Engineer: Which surface of the target does this antibody Fv cover?

The target, diphthamide biosynthesis protein 3: MAVFHDEVEIEDFQYDDSDSYFYPRPCGDNFCITKEDLENGEDVATCPSCSLIIKVIYDKDQFMCGGTVPAPSTNKELNAEEC

The starting heavy and light variable domains: VH: EVQLVQSGAEVKKPGSSVKVSCKASGGNFSKSYISWVRQAPGQGLEWMGGIIILYQKPNYAQKFQGRVTITADESTSTAYMELSSLRSEDTAVYYCARIEKGGDELHISWGQGTLVTVSS VL: NFMLTQPHSVSESPGKTVTISCTRSSGSINPNYLRWYQQRPGSAPTTVIYRGDQRPSGVPDRFSGSIDSSSNSASLTISGLKTEDEADYYCQSMDASTSIFVFGGGTKLTVL

Co-folded model of the target and the binder:
């Protein structure tokens, strides 16, 4: 049974032009899930520096049909976010 | 270059509150974590808490839970730390530190510190 | 929670090498959260190592960091010691699940 650190709506993630969604942590790393993962019905974002996971809340039908990707609110590329 | 400029020194009476500001320039303030750290005279560094700016989500060391409030104003790129019910042992220099990811790098910057003196 | 233990003081001559240890009391040391700070007297800290062994821009390459998983410790190594390296040095880490940060007690480096 997975134990989630948190549950987060996909609209609260930051989207990167590399087709990845990021949710920041205090250590400076991010929870990540890719657009491809969402399209495949995944709802778990992972952190590269630890074993913590969060549950991603989204409309799976919308993403499985190539749905709208939420745009980040920033006007410029500041960092390349990576999973 | 990222800079953090803190508000000036304060002298406070026991039982009162203090609110220290930390104004950031450079980088992306909203994607930062702002940490607050204090140092009593002759002592080491002590972590108090911090805030994920983008989500306005603070977290606190248990020692300070209930007495410390950490907030941030994205429109002014300023973080705040308020410590209530001050005691003489709260006399310290209070620092803010900014953690921001830049590509594969991690940028950690420190403010100049704010001396808070608590005396009767 | 955990503690980070550092020696209280270390000293060495100019031009020599010093190593400052930082031992985590419980849970595995994680390089991704391990940082080292330098604090000269009367000044704010500055970051000399992040993620266990990475140097920020502007930090000389004579500063290096390492992790020893078997002893659950980190080390800051300063080679070619200069008098301006005389400072207090702090390690810092974080508990991954609670996001609680912990500082080591600090080490006073004297350059004789």
């Amino acid at each position: 049974m997975a134990v989630f650190h948190d549950e987060v709506e996909i609209e609260d993630f930051q989207y990167d032009d590399s087709d990845s969604y990021f949710y920041p942590r205090p250590c400076g790393d991010n929870f990540c899930i890719t657009k491809e993962d969402l399209e495949n019905g995944e709802d778990v974002a992972t952190c590269p520096s630890c074993s913590l996971i969060i549950k991603v809340i989204y409309d799976k039908d919308q993403f499985m049909c190539g749905g709208t990707v939420p745009a980040p609110s920033t006007n410029k590329e500041l960092n390349a976010e990576e999973c | 270059e990222v800079q953090l400029v803190q508000s000036g020194a304060e002298v406070k009476k026991p039982g009162s509150s203090v609110k220290v500001s930390c104004k950031a320039s450079g980088g992306n303030f909203s994607k930062s974590y702002i940490s607050w750290v204090r140092q009593a005279p002759g002592q080491g560094l002590e972590w108090m808490g911090g805030i994920i700016i983008l989500y306005q989500k603070p977290n606190y060391a248990q020692k300070f839970q209930g007495r410390v409030t950490i907030t941030a104003d994205e429109s002014t790129s300023t973080a705040y730390m308020e410590l209530s019910s001050l005691r003489s042992e709260d006399t310290a220099v209070y620092y803010c530190a900014r953690i921001e990811k830049g590509g594969d790098e991690l940028h950690i910057s420190w403010g100049q510190g704010t001396l808070v003196t608590v005396s009767s | 929670n955990f503690m980070l233990t550092q020696p209280h003081s270390v000293s060495e001559s100019p031009g020599k090498t010093v190593t400052i240890s930082c031992t985590r009391s419980s849970g595995s040391i994680n390089p991704n959260y391990l940082r080292w700070y330098q604090q000269r007297p009367g000044s704010a800290p500055t970051t000399v190592i992040y993620r266990g062994d990475q140097r920020p821009s502007g930090v000389p390459d004579r500063f290096s960091g390492s992790i020893d998983s078997s002893s659950n410790s980190a080390s800051l190594t300063i080679s070619g010691l200069k008098t301006e390296d005389e400072a207090d040095y702090y390690c810092q880490s974080m508990d991954a699940s609670t996001s609680i940060f912990v500082f080591g007690g600090g080490t006073k480096l004297t350059v004789l």

Analyst: It covers a proline-containing turn, the strands on either side and a neighbouring loop. With each chain numbered sequentially, not by an antibody scheme, the patch centres on target Tyr23 through Asp29. The heavy chain also reaches target Asp12 and Gln14, and the light chain reaches target Ser49. All structures and outcomes here are computed predictions, untested by experiment. Each mutant is compared with the baseline, the best design so far.

Engineer: Light Ser99, in CDR-L3, rests against target Pro26. For predicted binding, is light Ser99 to Glu an upgrade or a downgrade?

Analyst: An upgrade, and it joins the baseline. The glutamate keeps the proline contact and adds a salt bridge with target Arg25. That charge pairing probably explains the gain.

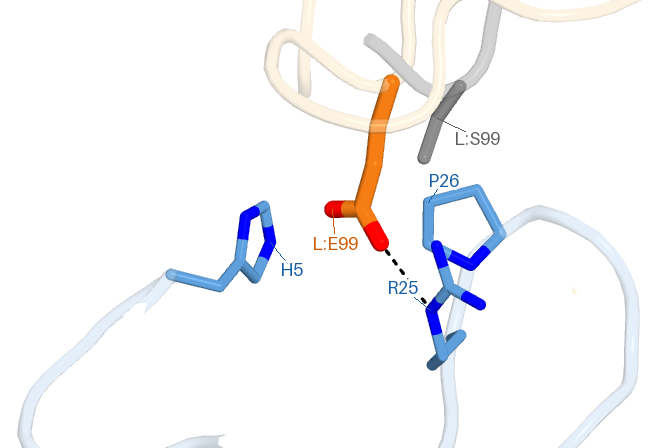
Light Ser99 to Glu, with the old side chain gray, the new one orange, and target His5, Arg25 and Pro26 blue. These views use one predicted model apiece and draw its polar contacts as dashes; only those that persist from model to model count as bonds in the text.

Engineer: In the same loop, light Ser97 only grazes target His5. Is light Ser97 to Tyr an upgrade over the baseline?

Analyst: Yes, it is a predicted upgrade and carries forward. The tyrosine lies against target His5, its ring apparently spanning a gap that serine leaves open.

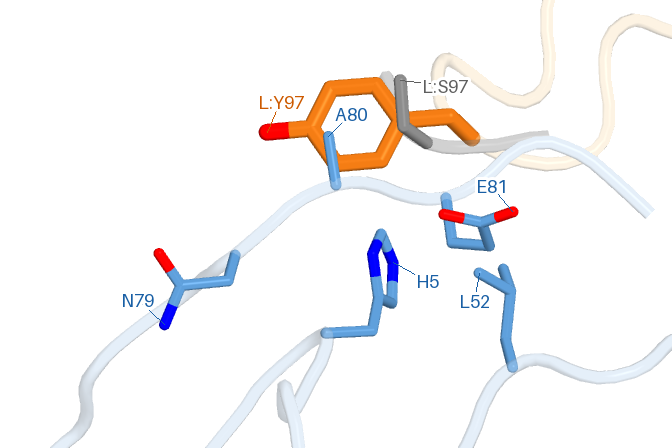
Light Ser97 to Tyr, with target His5, Leu52 and Asn79.

Engineer: Light Asn30, in CDR-L1, hydrogen-bonds to the backbone of target Ser49. After light Asn30 to Asp, does the binder attach better?

Analyst: No, it is predicted to attach less well, so asparagine stays. Aspartate loses the bond and hardly reaches the serine. The site may need the amide's hydrogen-bond donor, which a carboxylate lacks.

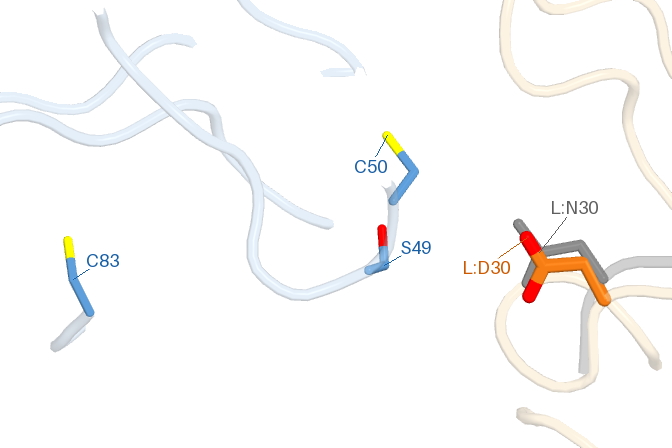
Light Asn30 to Asp, with target Ser49, Cys50 and Cys83.

Engineer: Light Asn32 sits against target Ser49 and, in the baseline, also bonds to its backbone. Rate light Asn32 to Leu: helps, hurts, or neutral?

Analyst: It hurts predicted binding badly and is dropped. Leucine still touches the serine but cannot hydrogen-bond through its side chain, which may leave a polar backbone group covered and without a partner.

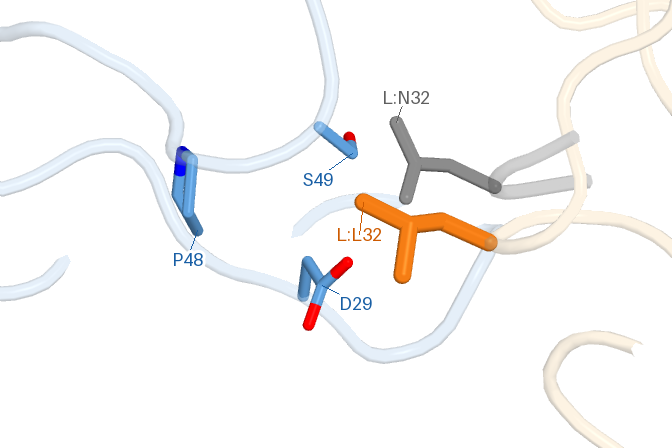
Light Asn32 to Leu, with target Asp29, Pro48 and Ser49.

Engineer: Light Glu99 pairs with target Arg25 and touches target Pro26. Is light Glu99 to Asp an upgrade or a downgrade?

Analyst: A predicted downgrade, so glutamate remains. Aspartate keeps those interactions, but heavy Ile52 loses its packing with target Arg25, as does light Tyr97 with target His5. Making the salt bridge with a shorter side chain may pull the surroundings out of place.

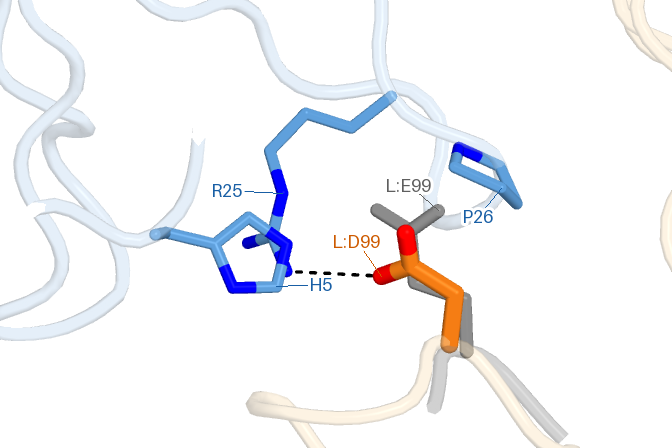
Light Glu99 to Asp, with target His5, Arg25 and Pro26.

Engineer: Light Ala96, in CDR-L3, hydrogen-bonds through its own backbone to target Arg25. Is the light Ala96 to Trp mutant an upgrade over the baseline?

Analyst: No, it is a large predicted downgrade, and alanine stays. The backbone bond survives and tryptophan reaches target Leu52, but light Tyr97 no longer lies against target His5. The bulky ring probably disturbs the loop's fit by more than its new contact repays.

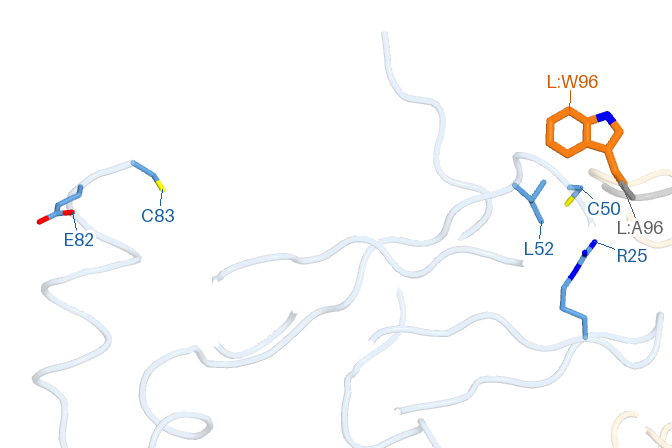
Light Ala96 to Trp, with target Arg25, Cys50 and Leu52.

Engineer: Heavy Ile99, in CDR-H3, just brushes target Pro26, Cys27 and Gly28. Does the binder attach better after heavy Ile99 to Thr?

Analyst: No, it is expected to attach about as before, and the baseline keeps isoleucine. Threonine makes the same faint contacts, which suggests that neither side chain contributes much directly.

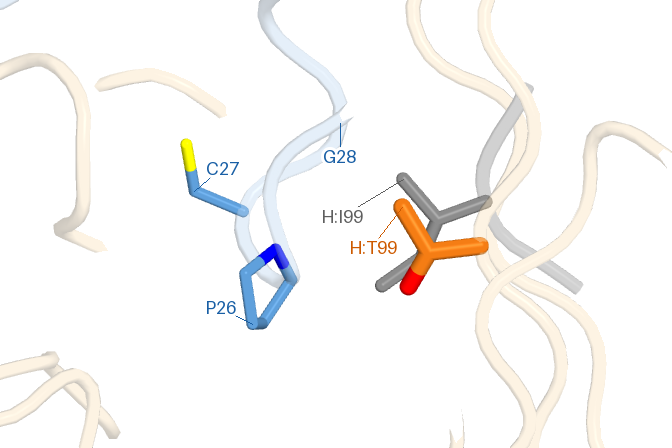
Heavy Ile99 to Thr, with target Pro26, Cys27 and Gly28.

Engineer: Light Met94, in CDR-L3, presses against target Cys27. Does light Met94 to Glu help, hurt, or make no difference?

Analyst: It hurts severely in the predictions and is not kept. This mutant has no reliably modelled bound arrangement, so its contacts cannot explain the result. One plausible cause is the cost of burying a charge where a nonpolar side chain fits.

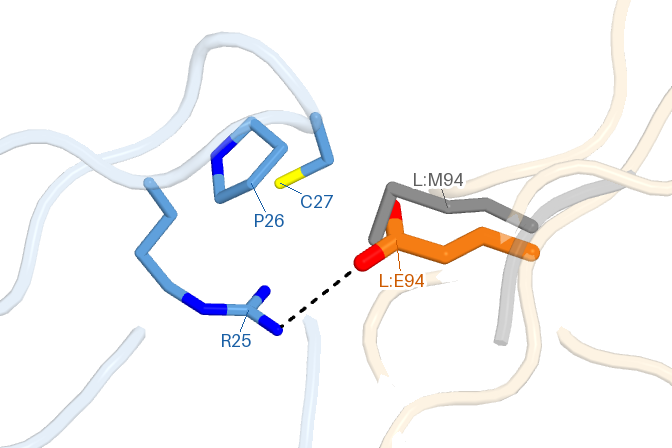
Light Met94 to Glu, with target Arg25, Pro26 and Cys27.

Engineer: Back at light Asn32, which touches target Ser49 and bonds to its backbone, is light Asn32 to Gln an upgrade or a downgrade?

Analyst: A downgrade in predicted binding, so the baseline stands. Glutamine keeps the contact but loses the hydrogen bond despite having an amide. Together with the leucine mutant, this suggests that the position needs both a suitable polar group and asparagine's reach.

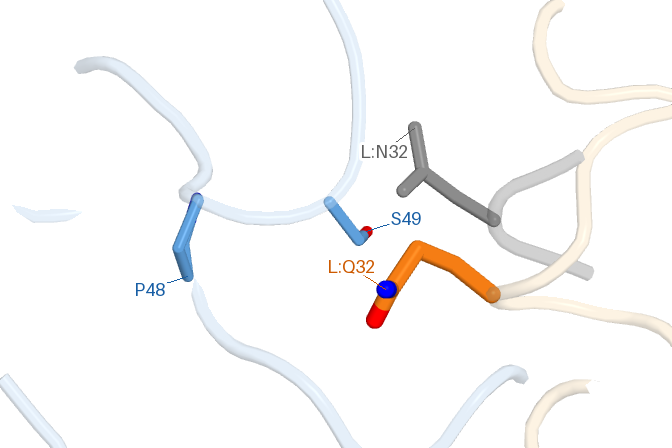
Light Asn32 to Gln, with target Pro48 and Ser49.

Engineer: Light Phe101, in CDR-L3, leans on target Pro26. Is light Phe101 to Thr an upgrade over the baseline?

Analyst: No, it is a steep computed downgrade and is discarded. Threonine makes no stable contact with the target. Light Met94 now touches target Pro26, while light Tyr33 loses a hydrogen bond and its packing with target Ser49. Removing the large side chain seems to leave a hollow that rearranges its neighbours.

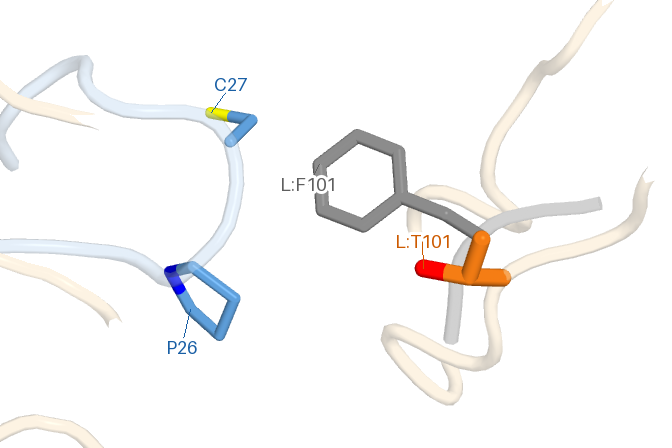
Light Phe101 to Thr, with target Pro26 and Cys27.

Engineer: Light Tyr97 lies against target His5. With light Tyr97 to Ile, does the binder attach better than before?

Analyst: No, it is modelled as attaching less well, so tyrosine is retained. Isoleucine only skims target His5 and Leu52. Since serine also falls short, the ring's reach and flat face probably matter more than hydrophobicity alone.

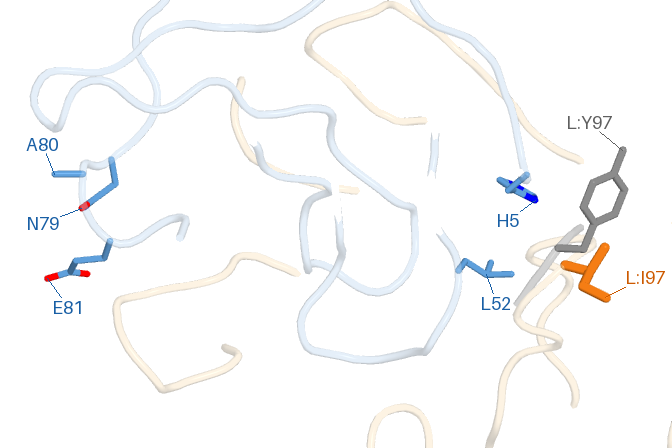
Light Tyr97 to Ile, with target His5, Leu52 and Asn79.

Engineer: Heavy Ile52, in CDR-H2, covers target Pro24, Arg25 and Pro26. Rate heavy Ile52 to Asn: helps, hurts, or neutral?

Analyst: It hurts predicted binding greatly, and isoleucine stays. Asparagine trades that packing for a hydrogen bond to the backbone of target Pro24. Elsewhere, heavy Lys31 gains contact and a hydrogen bond with target Gln14, and heavy Lys57 forms a salt bridge with target Asp6. These additions apparently cannot replace nonpolar cover over the prolines.

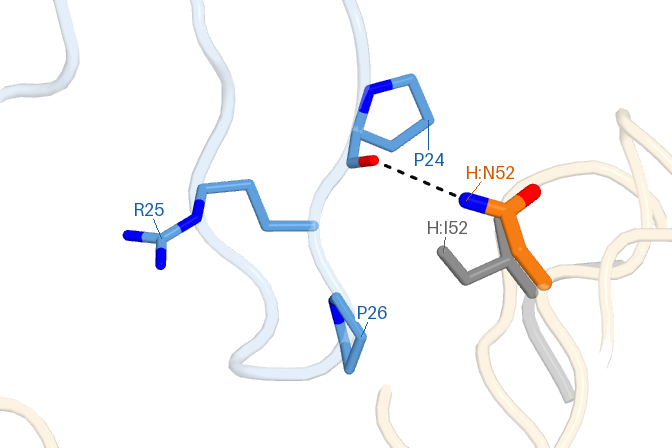
Heavy Ile52 to Asn, with target Pro24, Arg25 and Pro26.

Engineer: Also in CDR-H2, heavy Leu54 touches target Gln14 and Pro24. Heavy Tyr55 contacts target Asp12, Tyr23 and Pro24, and bonds to that aspartate's backbone. Is heavy Leu54 to Ile with heavy Tyr55 to Leu an upgrade or a downgrade?

Analyst: A predicted upgrade, and both edits enter the baseline. Heavy Ile54 keeps target Gln14, and heavy Leu55 keeps target Tyr23 and Pro24 while giving up target Asp12. Heavy Lys31 gains a salt bridge with target Glu82. The local contacts alone do not explain the gain, though the heavy chain may settle more favorably. Neither edit can be credited separately.

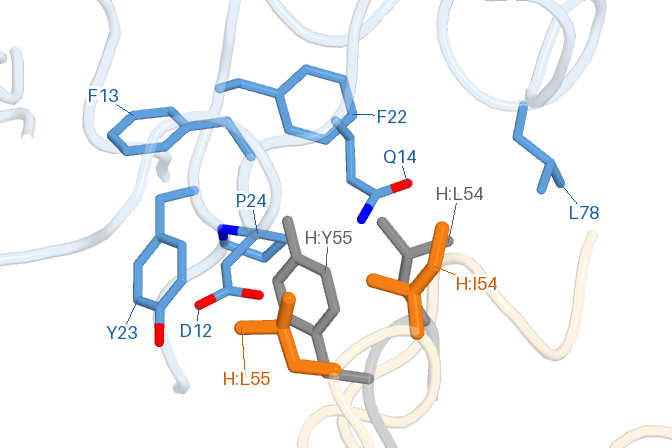
Heavy Leu54 to Ile and heavy Tyr55 to Leu, with target Asp12, Gln14, Tyr23 and Pro24.

Engineer: Heavy Leu55 now rests on target Tyr23 and Pro24, while heavy Lys101, in CDR-H3, bonds to the backbone of target Glu81 and Glu82. Is heavy Leu55 to Phe with heavy Lys101 to Phe an upgrade over the baseline?

Analyst: No, it is a predicted downgrade, and neither edit is kept. Heavy Phe55 touches the same residues as the leucine. Heavy Phe101 meets target Pro24 and Gly28 but gives up the backbone bonds. Losing that hold on the target's tail may be the cost, though the paired edits leave the cause uncertain.

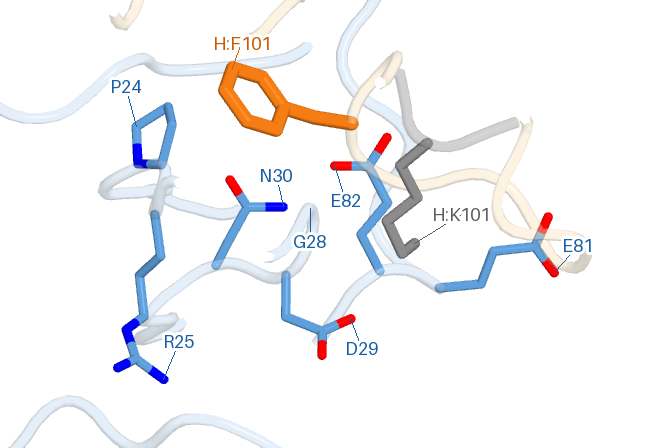
Heavy Lys101 to Phe, with target Pro24, Gly28, Glu81 and Glu82.

Engineer: Returning to light Phe101, against target Pro26, does the binder attach better after light Phe101 to Met?

Analyst: No, predicted attachment is about as before, so phenylalanine remains. Methionine preserves the proline contact that threonine loses. That suggests nonpolar bulk is enough here, with or without a ring.

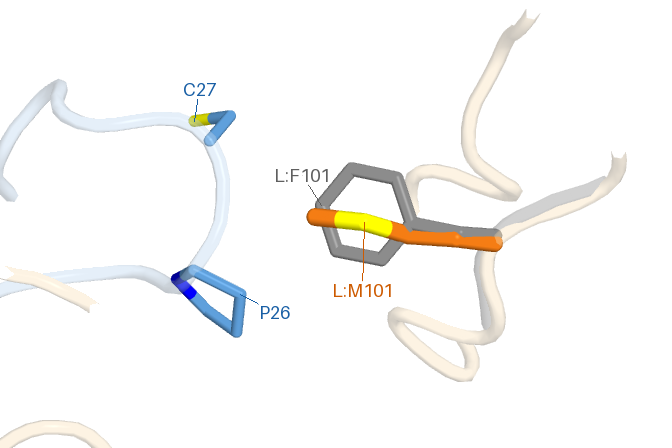
Light Phe101 to Met, with target Pro26 and Cys27.

Engineer: In CDR-L1, light Asn32 touches target Ser49 and bonds to its backbone, and light Arg35 bonds to the backbone of target Cys27. Rate light Asn32 to Asp with light Arg35 to Asn: helps, hurts, or neutral?

Analyst: The pair hurts predicted binding and is set aside. Light Asp32 touches the serine without the hydrogen bond, and light Asn35 has no consistent target contact. Aspartate lacks a donor and asparagine probably lacks arginine's reach, but this mutant cannot separate their effects.

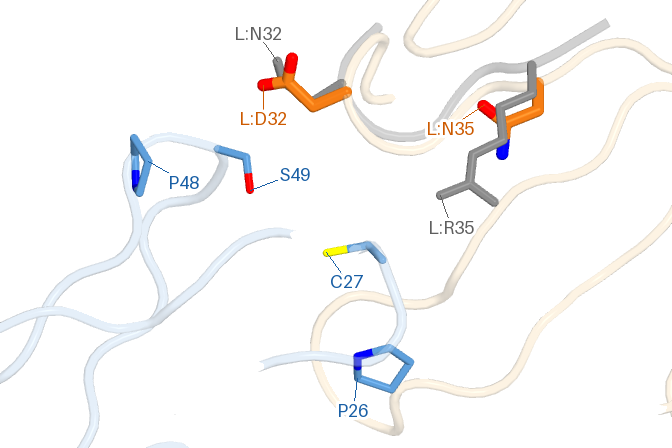
Light Asn32 to Asp and light Arg35 to Asn, with target Pro26, Cys27, Pro48 and Ser49.

Engineer: Which design ranks best overall?

Analyst: The one carrying light Ser99 to Glu, light Ser97 to Tyr, heavy Leu54 to Ile and heavy Tyr55 to Leu. Its predicted binding is far better than the starting design's, and its interface is modelled with confidence.

Its sequences: VH: EVQLVQSGAEVKKPGSSVKVSCKASGGNFSKSYISWVRQAPGQGLEWMGGIIIILQKPNYAQKFQGRVTITADESTSTAYMELSSLRSEDTAVYYCARIEKGGDELHISWGQGTLVTVSS VL: NFMLTQPHSVSESPGKTVTISCTRSSGSINPNYLRWYQQRPGSAPTTVIYRGDQRPSGVPDRFSGSIDSSSNSASLTISGLKTEDEADYYCQSMDAYTEIFVFGGGTKLTVL

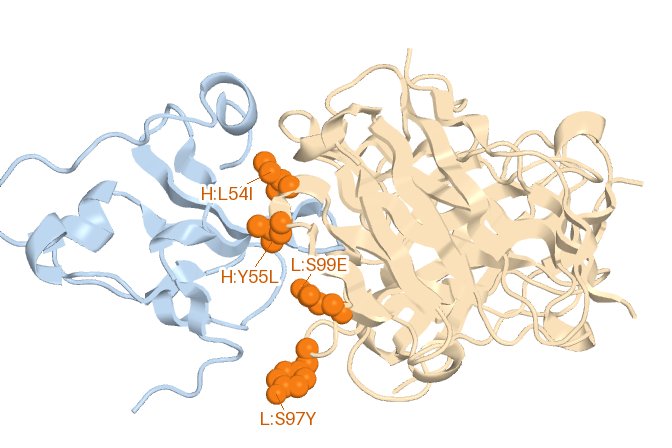
The whole final complex, with the target pale blue, the binder pale orange and the side chains that differ from the start as orange spheres.

Engineer: So what does this target want from a binder?

Analyst: The predictions favor nonpolar cover over target Pro24 through Cys27, from heavy Ile52, light Met94 and either phenylalanine or methionine at light position 101. Beside that core, they favor heavy Ile54 and Leu55 as a pair, light Glu99 reaching target Arg25, and the ring of light Tyr97 against target His5.

They also favor well-placed hydrogen-bond donors facing the target's backbone, especially light Asn30 and Asn32 at target Ser49. Light Arg35 and heavy Lys101 look worth keeping too, though that evidence comes from paired edits.

They argue against polar or charged replacements in the core, tryptophan's bulk at light position 96, and shortening light Glu99 or lengthening light Asn32. In these models, a new contact is often a poor trade when it displaces an existing one.